The target is a bacterial type II toxin-antitoxin system RelE/ParE family toxin.

Target sequence: MYRIKILPQAQKDLDRLQGKIFNAAKDEIVRLANNPRPYGALKLTNEDGYRVRIGSYRLLYRIDDKAKEVFIYRLKHRKEAYR

Starting nanobody, numbered sequentially along the chain: QVQLVESGGGLVQAGGSLRLSCAASGLTPSTFAMAWFRRAPGKEREFVAAIGGSGGSTYYADSVKGRFTISRDHAKNTVSLQMNSLRPEDTAVYYCAAFQLELSGAGTIPDFYDYWGQGTRVTVSA

Here is the predicted structure of the unmutated complex.
């Protein structure tokens, strides 16, 4: 099982969510601790990291397999994720 | 099984201080993200303060900044809330909460947390 590290900006991003989308994001974070490369995870081309879809949002994270750590650094609306 | 037990509540006069403690058991080790929430009579549960597991990042509700301090003792697996300059509006049942995984950050809404204590009552008299 991987340890989850929610970086400061991702903490702020999560705090702005509520309801079903918040619960979906929480569930995905728990899922990544068990499997950091689930089906549907995409490796990013323009930065070091991965993304997974959570409704209209994207969860951005990095993986350190040696340390068994997942670093969640952003949770962006899909309109912002293209920037 | 994870258990959270709050202590340190009581009656105190306005301007006074009180220290709450939350003892955690069944968490391995004291790396879980933990928080304090409170429920005043007739109101919904509100965020007070949180501390991340790794790195120890702290977060406070605006209403308590500068007056309350959250801290963690990893050796004792406890989280404390030092409450200074208490006001009557701080009167509430205070709850300790924990998230099921090791986190370096912490959420500010109740649904973030999986485990809850039963609460300790704090009454601040005028």
């Amino acid at each position: 099982m991987y340890r989850i590290k929610i970086l400061p900006q991702a903490q702020k991003d999560l705090d702005r969510l509520q309801g079903k989308i918040f619960n979906a994001a929480k569930d995905e974070i728990v899922r990544l601790a068990n499997n950091p490369r689930p089906y549907g995870a995409l490796k990013l081309t323009n930065e070091d990291g991965y993304r997974v879809r959570i409704g209209s949002y994207r969860l951005l994270y990095r993986i350190d397999d040696k340390a068994k750590e997942v670093f969640i650094y952003r949770l962006k609306h899909r309109k912002e994720a293209y920037r | 099984q994870v258990q959270l037990v709050e202590s340190g509540g009581g009656l105190v006069q306005a301007g006074g201080s009180l220290r709450l403690s939350c003892a955690a058991s069944g968490l391995t080790p004291s790396t879980f993200a933990m928080a304090w929430f409170r429920r005043a009579p007739g109101k919904e549960r509100e965020f007070v303060a949180a501390i991340g597991g790794s790195g120890g990042s702290t977060y406070y509700a605006d209403s308590v900044k500068g007056r309350f301090t959250i801290s963690r003792d990893h050796a004792k697996n406890t989280v404390s809330l030092q409450m200074n300059s208490l006001r009557p509006e701080d009167t509430a049942v205070y709850y300790c909460a924990a998230f099921q995984l090791e986190l370096s950050g912490a959420g500010t809404i109740p649904d973030f947390y999986d485990y809850w204590g039963q609460g300790t009552r704090v009454t601040v008299s005028a």

All structures and binding changes described here are computational predictions, not experimental observations.

Round 1. The backbone of Ala106, in the binder's CDR3 loop, hydrogen-bonds to target Gln11. Does Ala106Gly damage the interface?

Prediction: No, binding likely holds. Gly106 only grazes target Ile6 and Gln11, but shifts elsewhere may compensate, including a new backbone hydrogen bond between binder Ser104 and target Ile6. The starting design remains the baseline, the design each new variant is built on and compared with.

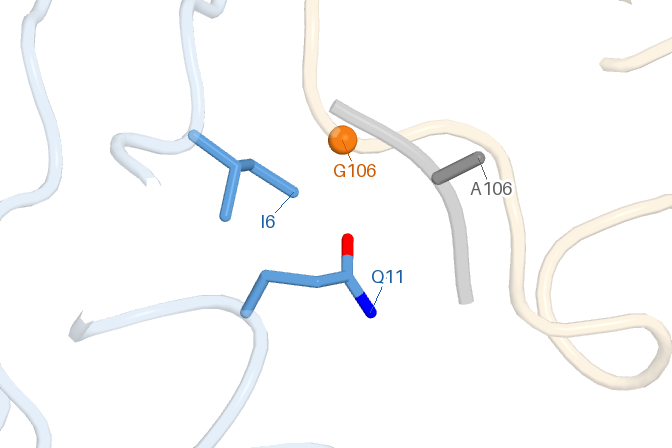
Ala106Gly beside target Ile6 and Gln11, with the old side chain in gray, the new residue in orange and target residues in blue. In every panel, a dashed line is a polar contact in that particular model; a bond that most other predictions lack is treated as absent in the text.

Round 2. In CDR3, Leu103 rests against target Ile4 and Ile6, while Gly105 brushes target Ile6 and Gln11. How do Leu103Phe and Gly105Arg together change affinity?

Prediction: They probably lower it, and both are dropped. The variant cannot be placed reliably on the target. Both edits add bulk, so crowding is plausible, but either could be responsible.

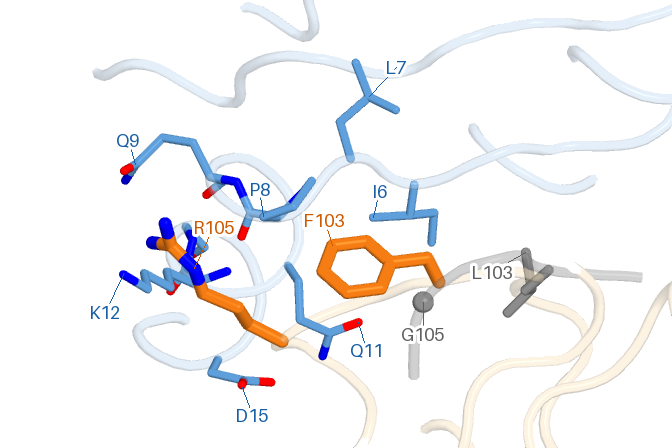
Leu103Phe and Gly105Arg laid onto the earlier design's pose, with target Ile6, Leu7, Pro8, Gln9, Gln11, Lys12, Asp13 and Asp15.

Round 3. Ser104 in CDR3 lies against target Lys5 and hydrogen-bonds to the backbone of target Ile6. Is Ser104Glu affinity-enhancing, affinity-reducing or neutral?

Prediction: Affinity-enhancing, and the edit joins the baseline. Glu104 stays against Lys5, forms a salt bridge with it, and pairs its backbone with those of target Ile4 and Ile6. Opposite charges may help align the loop along this target strand.

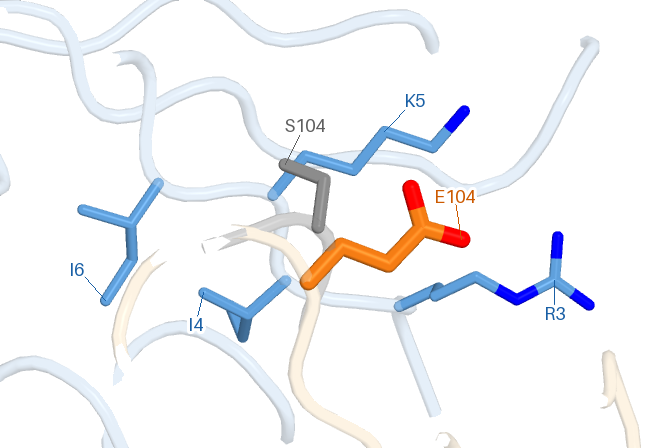
Ser104Glu with target Arg3, Ile4, Lys5 and Ile6.

Round 4. Glu102 in CDR3 leans on Arg3, in the same target strand. Does Glu102Asp harm the interface?

Prediction: No, it likely benefits binding, and it is kept. Asp102 still contacts Arg3, and Ser54 in the binder's CDR2 gains a hydrogen bond to that arginine. The shorter side chain may preserve the charge attraction while letting a second loop approach.

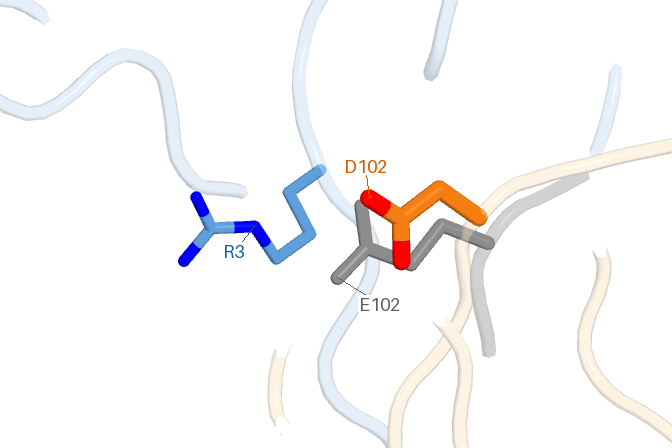
Glu102Asp with target Arg3.

Round 5. Phe99 in CDR3 contacts Lys26 on a target helix, while binder Glu104 pairs with the target strand and touches its Lys5. What do Phe99Asp and Glu104Trp do to affinity?

Prediction: They probably lower it sharply, so the baseline stands. No dependable bound structure emerges. One edit replaces a nonpolar ring with a charge and the other does the reverse, and this round cannot separate their effects.

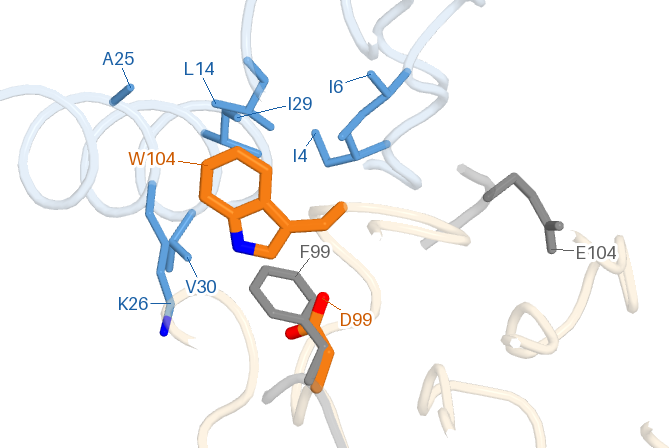
Glu104Trp and Phe99Asp laid onto the earlier design's pose, with target Ile4, Ile6, Leu14, Ala25, Lys26, Ile29 and Val30.

Round 6. In CDR3, Gln100 touches target Val30, and Asp111 lies against target Phe22 while its backbone hydrogen-bonds to target Lys26. Would you classify Gln100Arg with Asp111Gly as affinity-enhancing, affinity-reducing or neutral?

Prediction: Affinity-reducing, and neither edit is kept. Arg100 retains the Val30 contact and adds a salt bridge to target Asp27. Gly111 keeps the backbone bond but loses the contact with Phe22. That loss, or glycine's flexibility, may outweigh the new charge pair, though the arginine could carry its own cost.

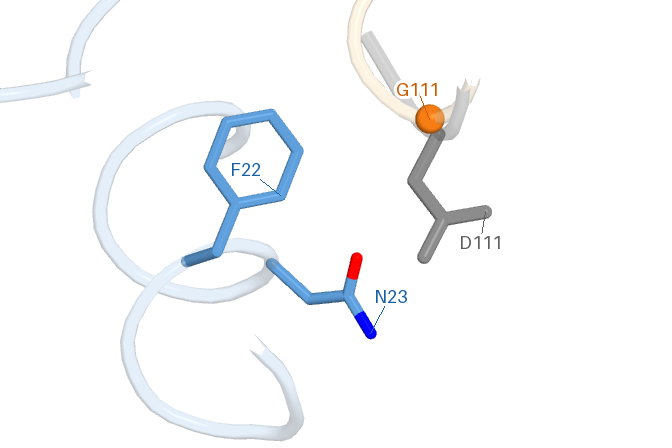
Asp111Gly with target Phe22 and Asn23.

Round 7. Binder Glu104 runs along target Ile4, Lys5 and Ile6, and binder Asp111 meets target Phe22 and Lys26. Can you tell whether Glu104Val with Asp111Ser damages the interface?

Prediction: Yes, binding likely suffers badly, and the pair is discarded. The binder's placement is too uncertain to read contacts from. Removing negative charges near target lysines may weaken the attraction, but neither edit can be singled out.

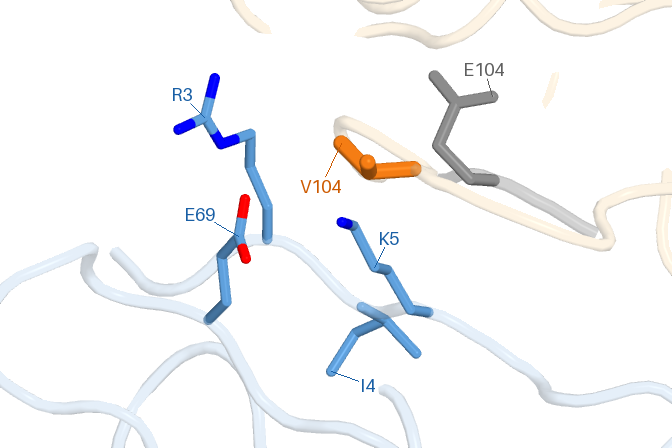
Glu104Val with target Arg3, Ile4, Lys5 and Glu69.

Round 8. Binder Phe99 rests on target Lys26. Phe112, also in CDR3, contacts target Ile6, Leu14 and Phe22, and its backbone hydrogen-bonds to Lys26. How do Phe99Leu and Phe112Leu change affinity?

Prediction: They probably raise it, and both are carried forward. Leu99 only skims Lys26, while Leu112 sits against Phe22 and Lys26 and keeps the backbone bond. The contacts do not readily explain the gain, which belongs to the pair. Smaller nonpolar side chains may let the loop settle more comfortably.

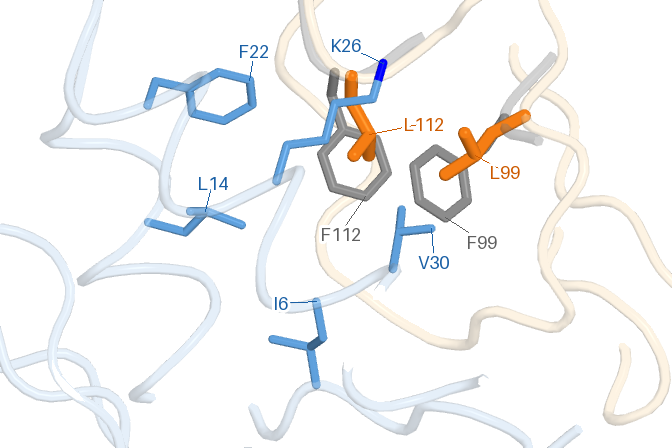
Phe112Leu and Phe99Leu with target Ile6, Leu14, Phe22, Lys26 and Val30.

Round 9. Binder Leu103 covers Ile4 and Ile6 on the target strand. Does Leu103Val count as affinity-enhancing, affinity-reducing or neutral?

Prediction: Neutral, so the baseline keeps leucine. Val103 reaches both isoleucines, and the backbone of binder Gly105 gains a hydrogen bond to target Gln11. A shorter hydrophobic side chain seems adequate in this setting.

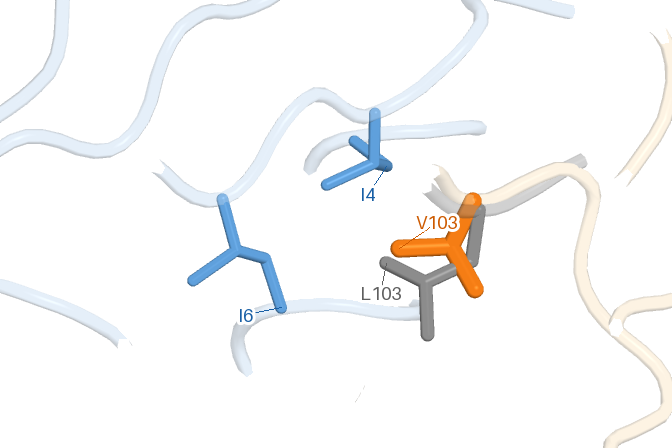
Leu103Val with target Ile4 and Ile6.

Round 10. Binder Asp102 touches target Arg3 and pairs backbone to backbone with target Ile4, while binder Ala106 now rests on target Ile6. Do Asp102Gln and Ala106Ile hurt the interface?

Prediction: Yes, binding likely suffers greatly, and the baseline is unchanged. There is no trustworthy bound arrangement to inspect. Losing the charge beside Arg3, forcing a branched side chain against Ile6, or both could account for it.

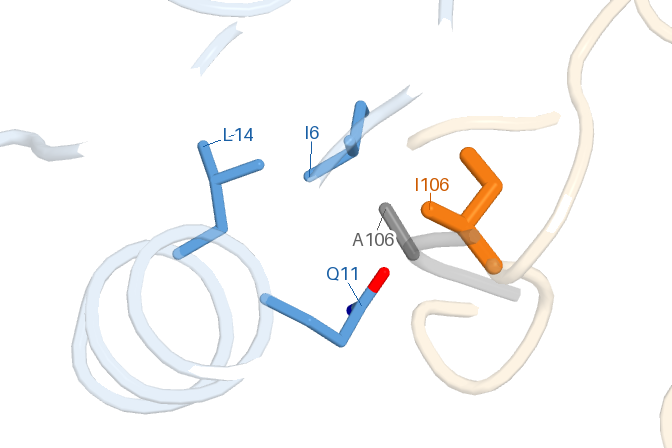
Ala106Ile with target Ile6, Gln11 and Leu14.

Round 11. Binder Leu99 makes only glancing contact with target Lys26. How does Leu99Glu change affinity?

Prediction: It probably lowers it steeply, and leucine stays. The variant finds no convincing position on the target, so contacts cannot supply the reason. A nearby lysine does not guarantee a useful salt bridge. This position may need nonpolar character to support the loop, which would also fit the result with aspartate in round 5.

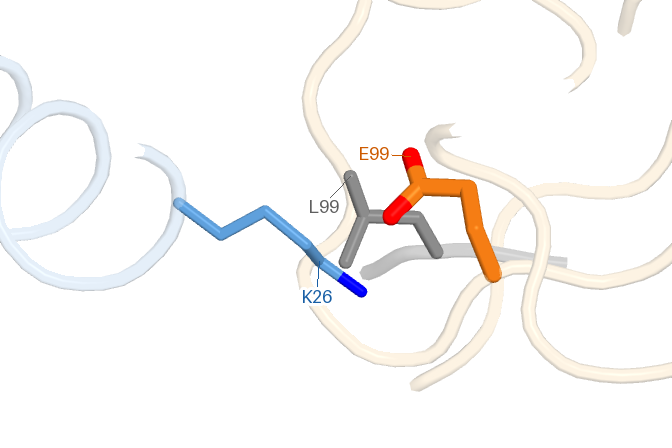
Leu99Glu with target Lys26.

Round 12. Thr108 in CDR3 hydrogen-bonds to Asp15 on a target helix. Is the Thr108His variant affinity-enhancing, affinity-reducing or neutral?

Prediction: Affinity-enhancing, and it becomes the baseline. His108 keeps the hydrogen bond and also lies against Asp15, while binder Ile109 loses its contact with that residue. A polar ring that can both donate a hydrogen bond and cover the aspartate may suit it better than the earlier arrangement.

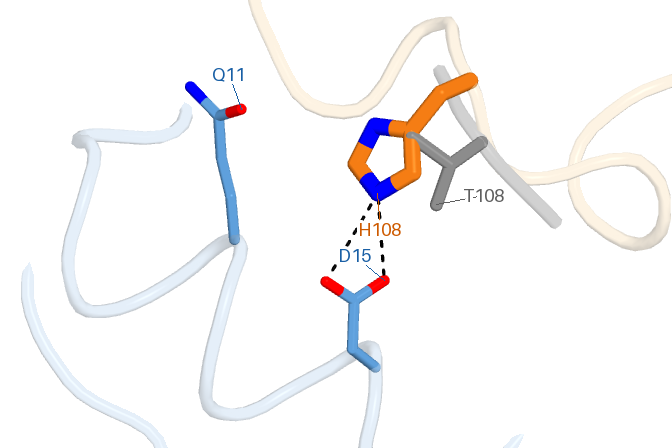
Thr108His with target Gln11 and Asp15.

Round 13. Binder Ala106 touches target Ile6, and its backbone hydrogen-bonds to target Gln11. Would Ala106Glu damage the interface?

Prediction: Yes, binding likely suffers severely, so alanine is retained. Glu106 loses both interactions and merely brushes Gln11, and binder Ile109 comes away from target Leu14. Glycine gave up the same hydrogen bond without apparent cost, so the likelier problem is bulk or charge beside a hydrophobic patch. A size limit would also fit the isoleucine variant of round 10.

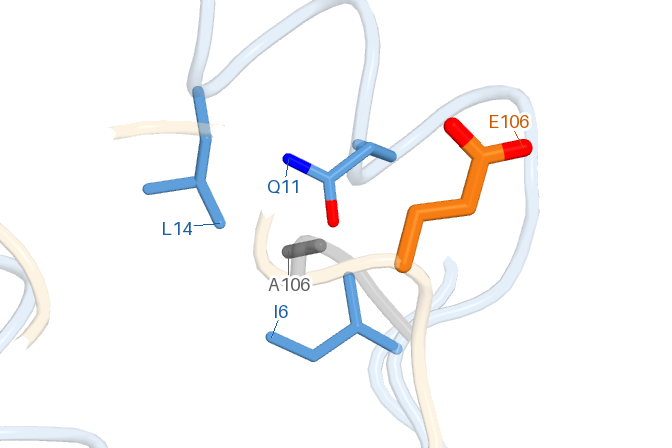
Ala106Glu with target Ile6, Gln11 and Leu14.

Round 14. Binder Glu104 makes backbone hydrogen bonds with target Ile4 and Ile6 and lies beside target Lys5. What does Glu104Trp alone do to affinity?

Prediction: It probably lowers it, and the edit is set aside. Trp104 preserves those contacts, but binder Ala106 loses its bond to target Gln11, and binder His108 no longer lies snugly against target Asp15. The large ring may displace the adjoining loop. Like serine and valine, it also lacks a negative charge to complement Lys5.

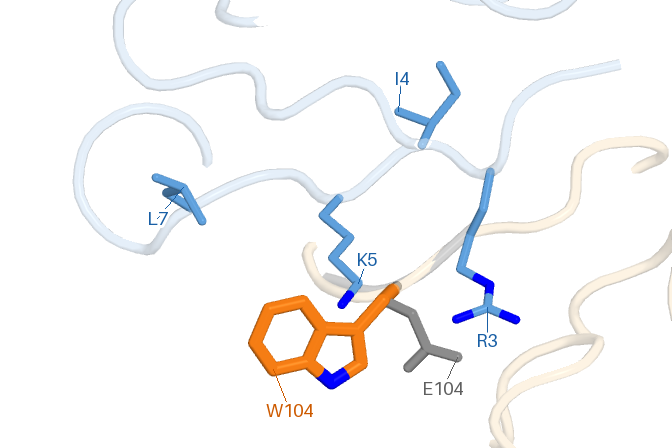
Glu104Trp with target Arg3, Ile4, Lys5 and Leu7.

Round 15. With His108 now in the binder, its Leu99 still only grazes target Lys26. How would you classify Leu99Glu on this baseline: affinity-enhancing, affinity-reducing or neutral?

Prediction: Strongly affinity-reducing, and it is dropped again. As before, the complex cannot be modelled with confidence. The repeat suggests that the cost of an acid here persists whether binder position 108 holds threonine or histidine.

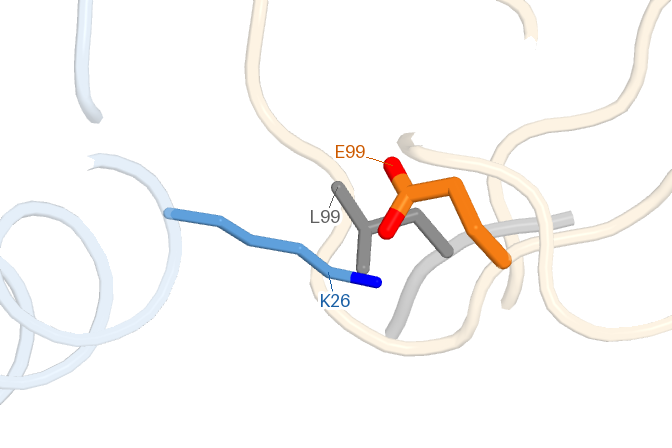
Leu99Glu beside target Lys26.

Round 16. Binder Gly105 lightly touches target Ile6 and Gln11. Does Gly105Ala, which adds a methyl group, harm the interface?

Prediction: Yes, binding likely suffers heavily, and glycine stays. Ala105 makes the same light contacts, but its neighbours shift. Binder Glu104 now touches target Arg3, and binder Ala106 and His108 touch target Gln11. However, Ala106 loses its hydrogen bond to Gln11, and His108 loses its close fit against target Asp15. The loop may need a backbone shape that glycine adopts most easily, consistent with the arginine variant of round 2.

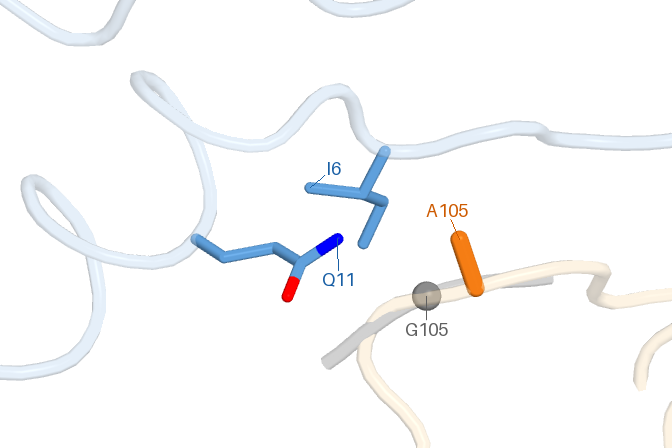
Gly105Ala with target Ile6 and Gln11.

Round 17. Binder Leu103 still sits on target Ile4 and Ile6. How does Leu103Val change affinity now that the baseline carries His108?

Prediction: It probably lowers it, so leucine remains. Val103 again reaches both isoleucines, but binder Asp102 loses a salt bridge it makes with target Arg3 in this baseline. Binder Ala106 also loses its contact with target Ile6 and its bond to target Gln11. Since the same edit was neutral in round 9, the loop carrying His108 may be less able to adjust around a shorter side chain.

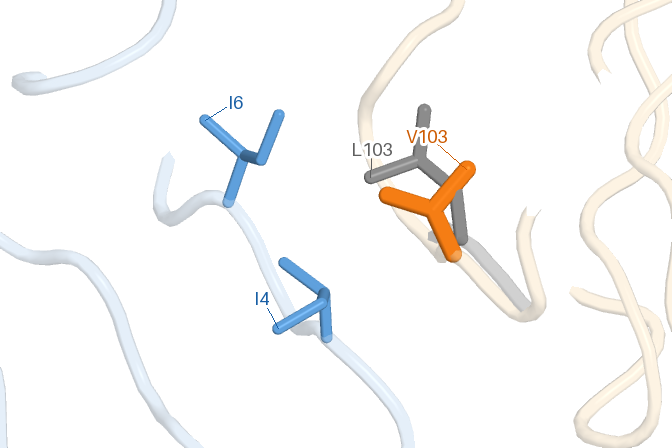
Leu103Val beside target Ile4 and Ile6.

The best design overall is the baseline established in round 12, carrying Phe99Leu, Glu102Asp, Ser104Glu, Thr108His and Phe112Leu. It is predicted to bind far better than the starting nanobody, and its interface is modelled with confidence.

Final sequence: QVQLVESGGGLVQAGGSLRLSCAASGLTPSTFAMAWFRRAPGKEREFVAAIGGSGGSTYYADSVKGRFTISRDHAKNTVSLQMNSLRPEDTAVYYCAALQLDLEGAGHIPDLYDYWGQGTRVTVSA

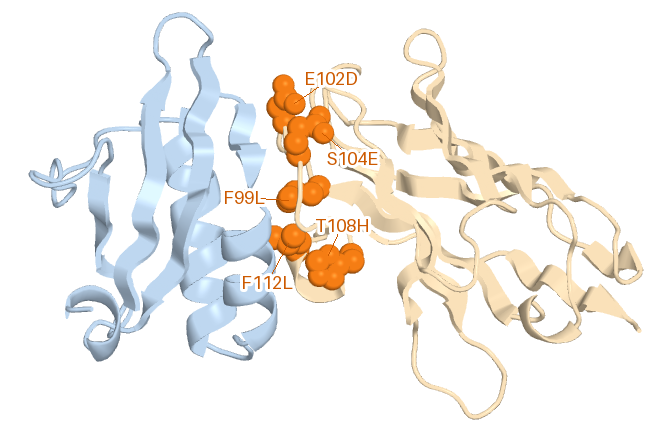
The whole final complex, with the target in pale blue, the binder in pale orange and the side chains that differ from the start as orange spheres.

The predictions favor a binder whose CDR3 pairs with the target strand from Arg3 to Ile6 and matches its alternating charged and nonpolar side chains. Aspartate at binder position 102 meets target Arg3, assisted by Ser54 from CDR2. Leucine at 103 covers target Ile4 and Ile6. Glutamate at 104 makes backbone bonds to the strand and lies beside target Lys5, although its early salt bridge is absent from the final model. The loop then does best with very small residues: glycine at 105 and alanine at 106, where glycine also appears tolerable.

Against the target's helices, the predictions favor histidine at binder position 108 for target Asp15, and leucines at 99 and 112, whose benefit is known only as a pair. Binder Leu112 and Asp111 both rest on target Phe22. Binder Ile109 covers target Leu14 and Phe22, binder Leu101 touches Ile4 back on the target strand, and binder Asp114 forms a salt bridge with target Lys26, though these last three positions are untested.

The predictions argue against an acid at binder position 99, any side chain at 105, bulk or charge at 106, and tryptophan at 104. Shortening Leu103 is neutral at best. Removing the acids at 102 or 111 also looks risky, although that evidence comes only from paired edits.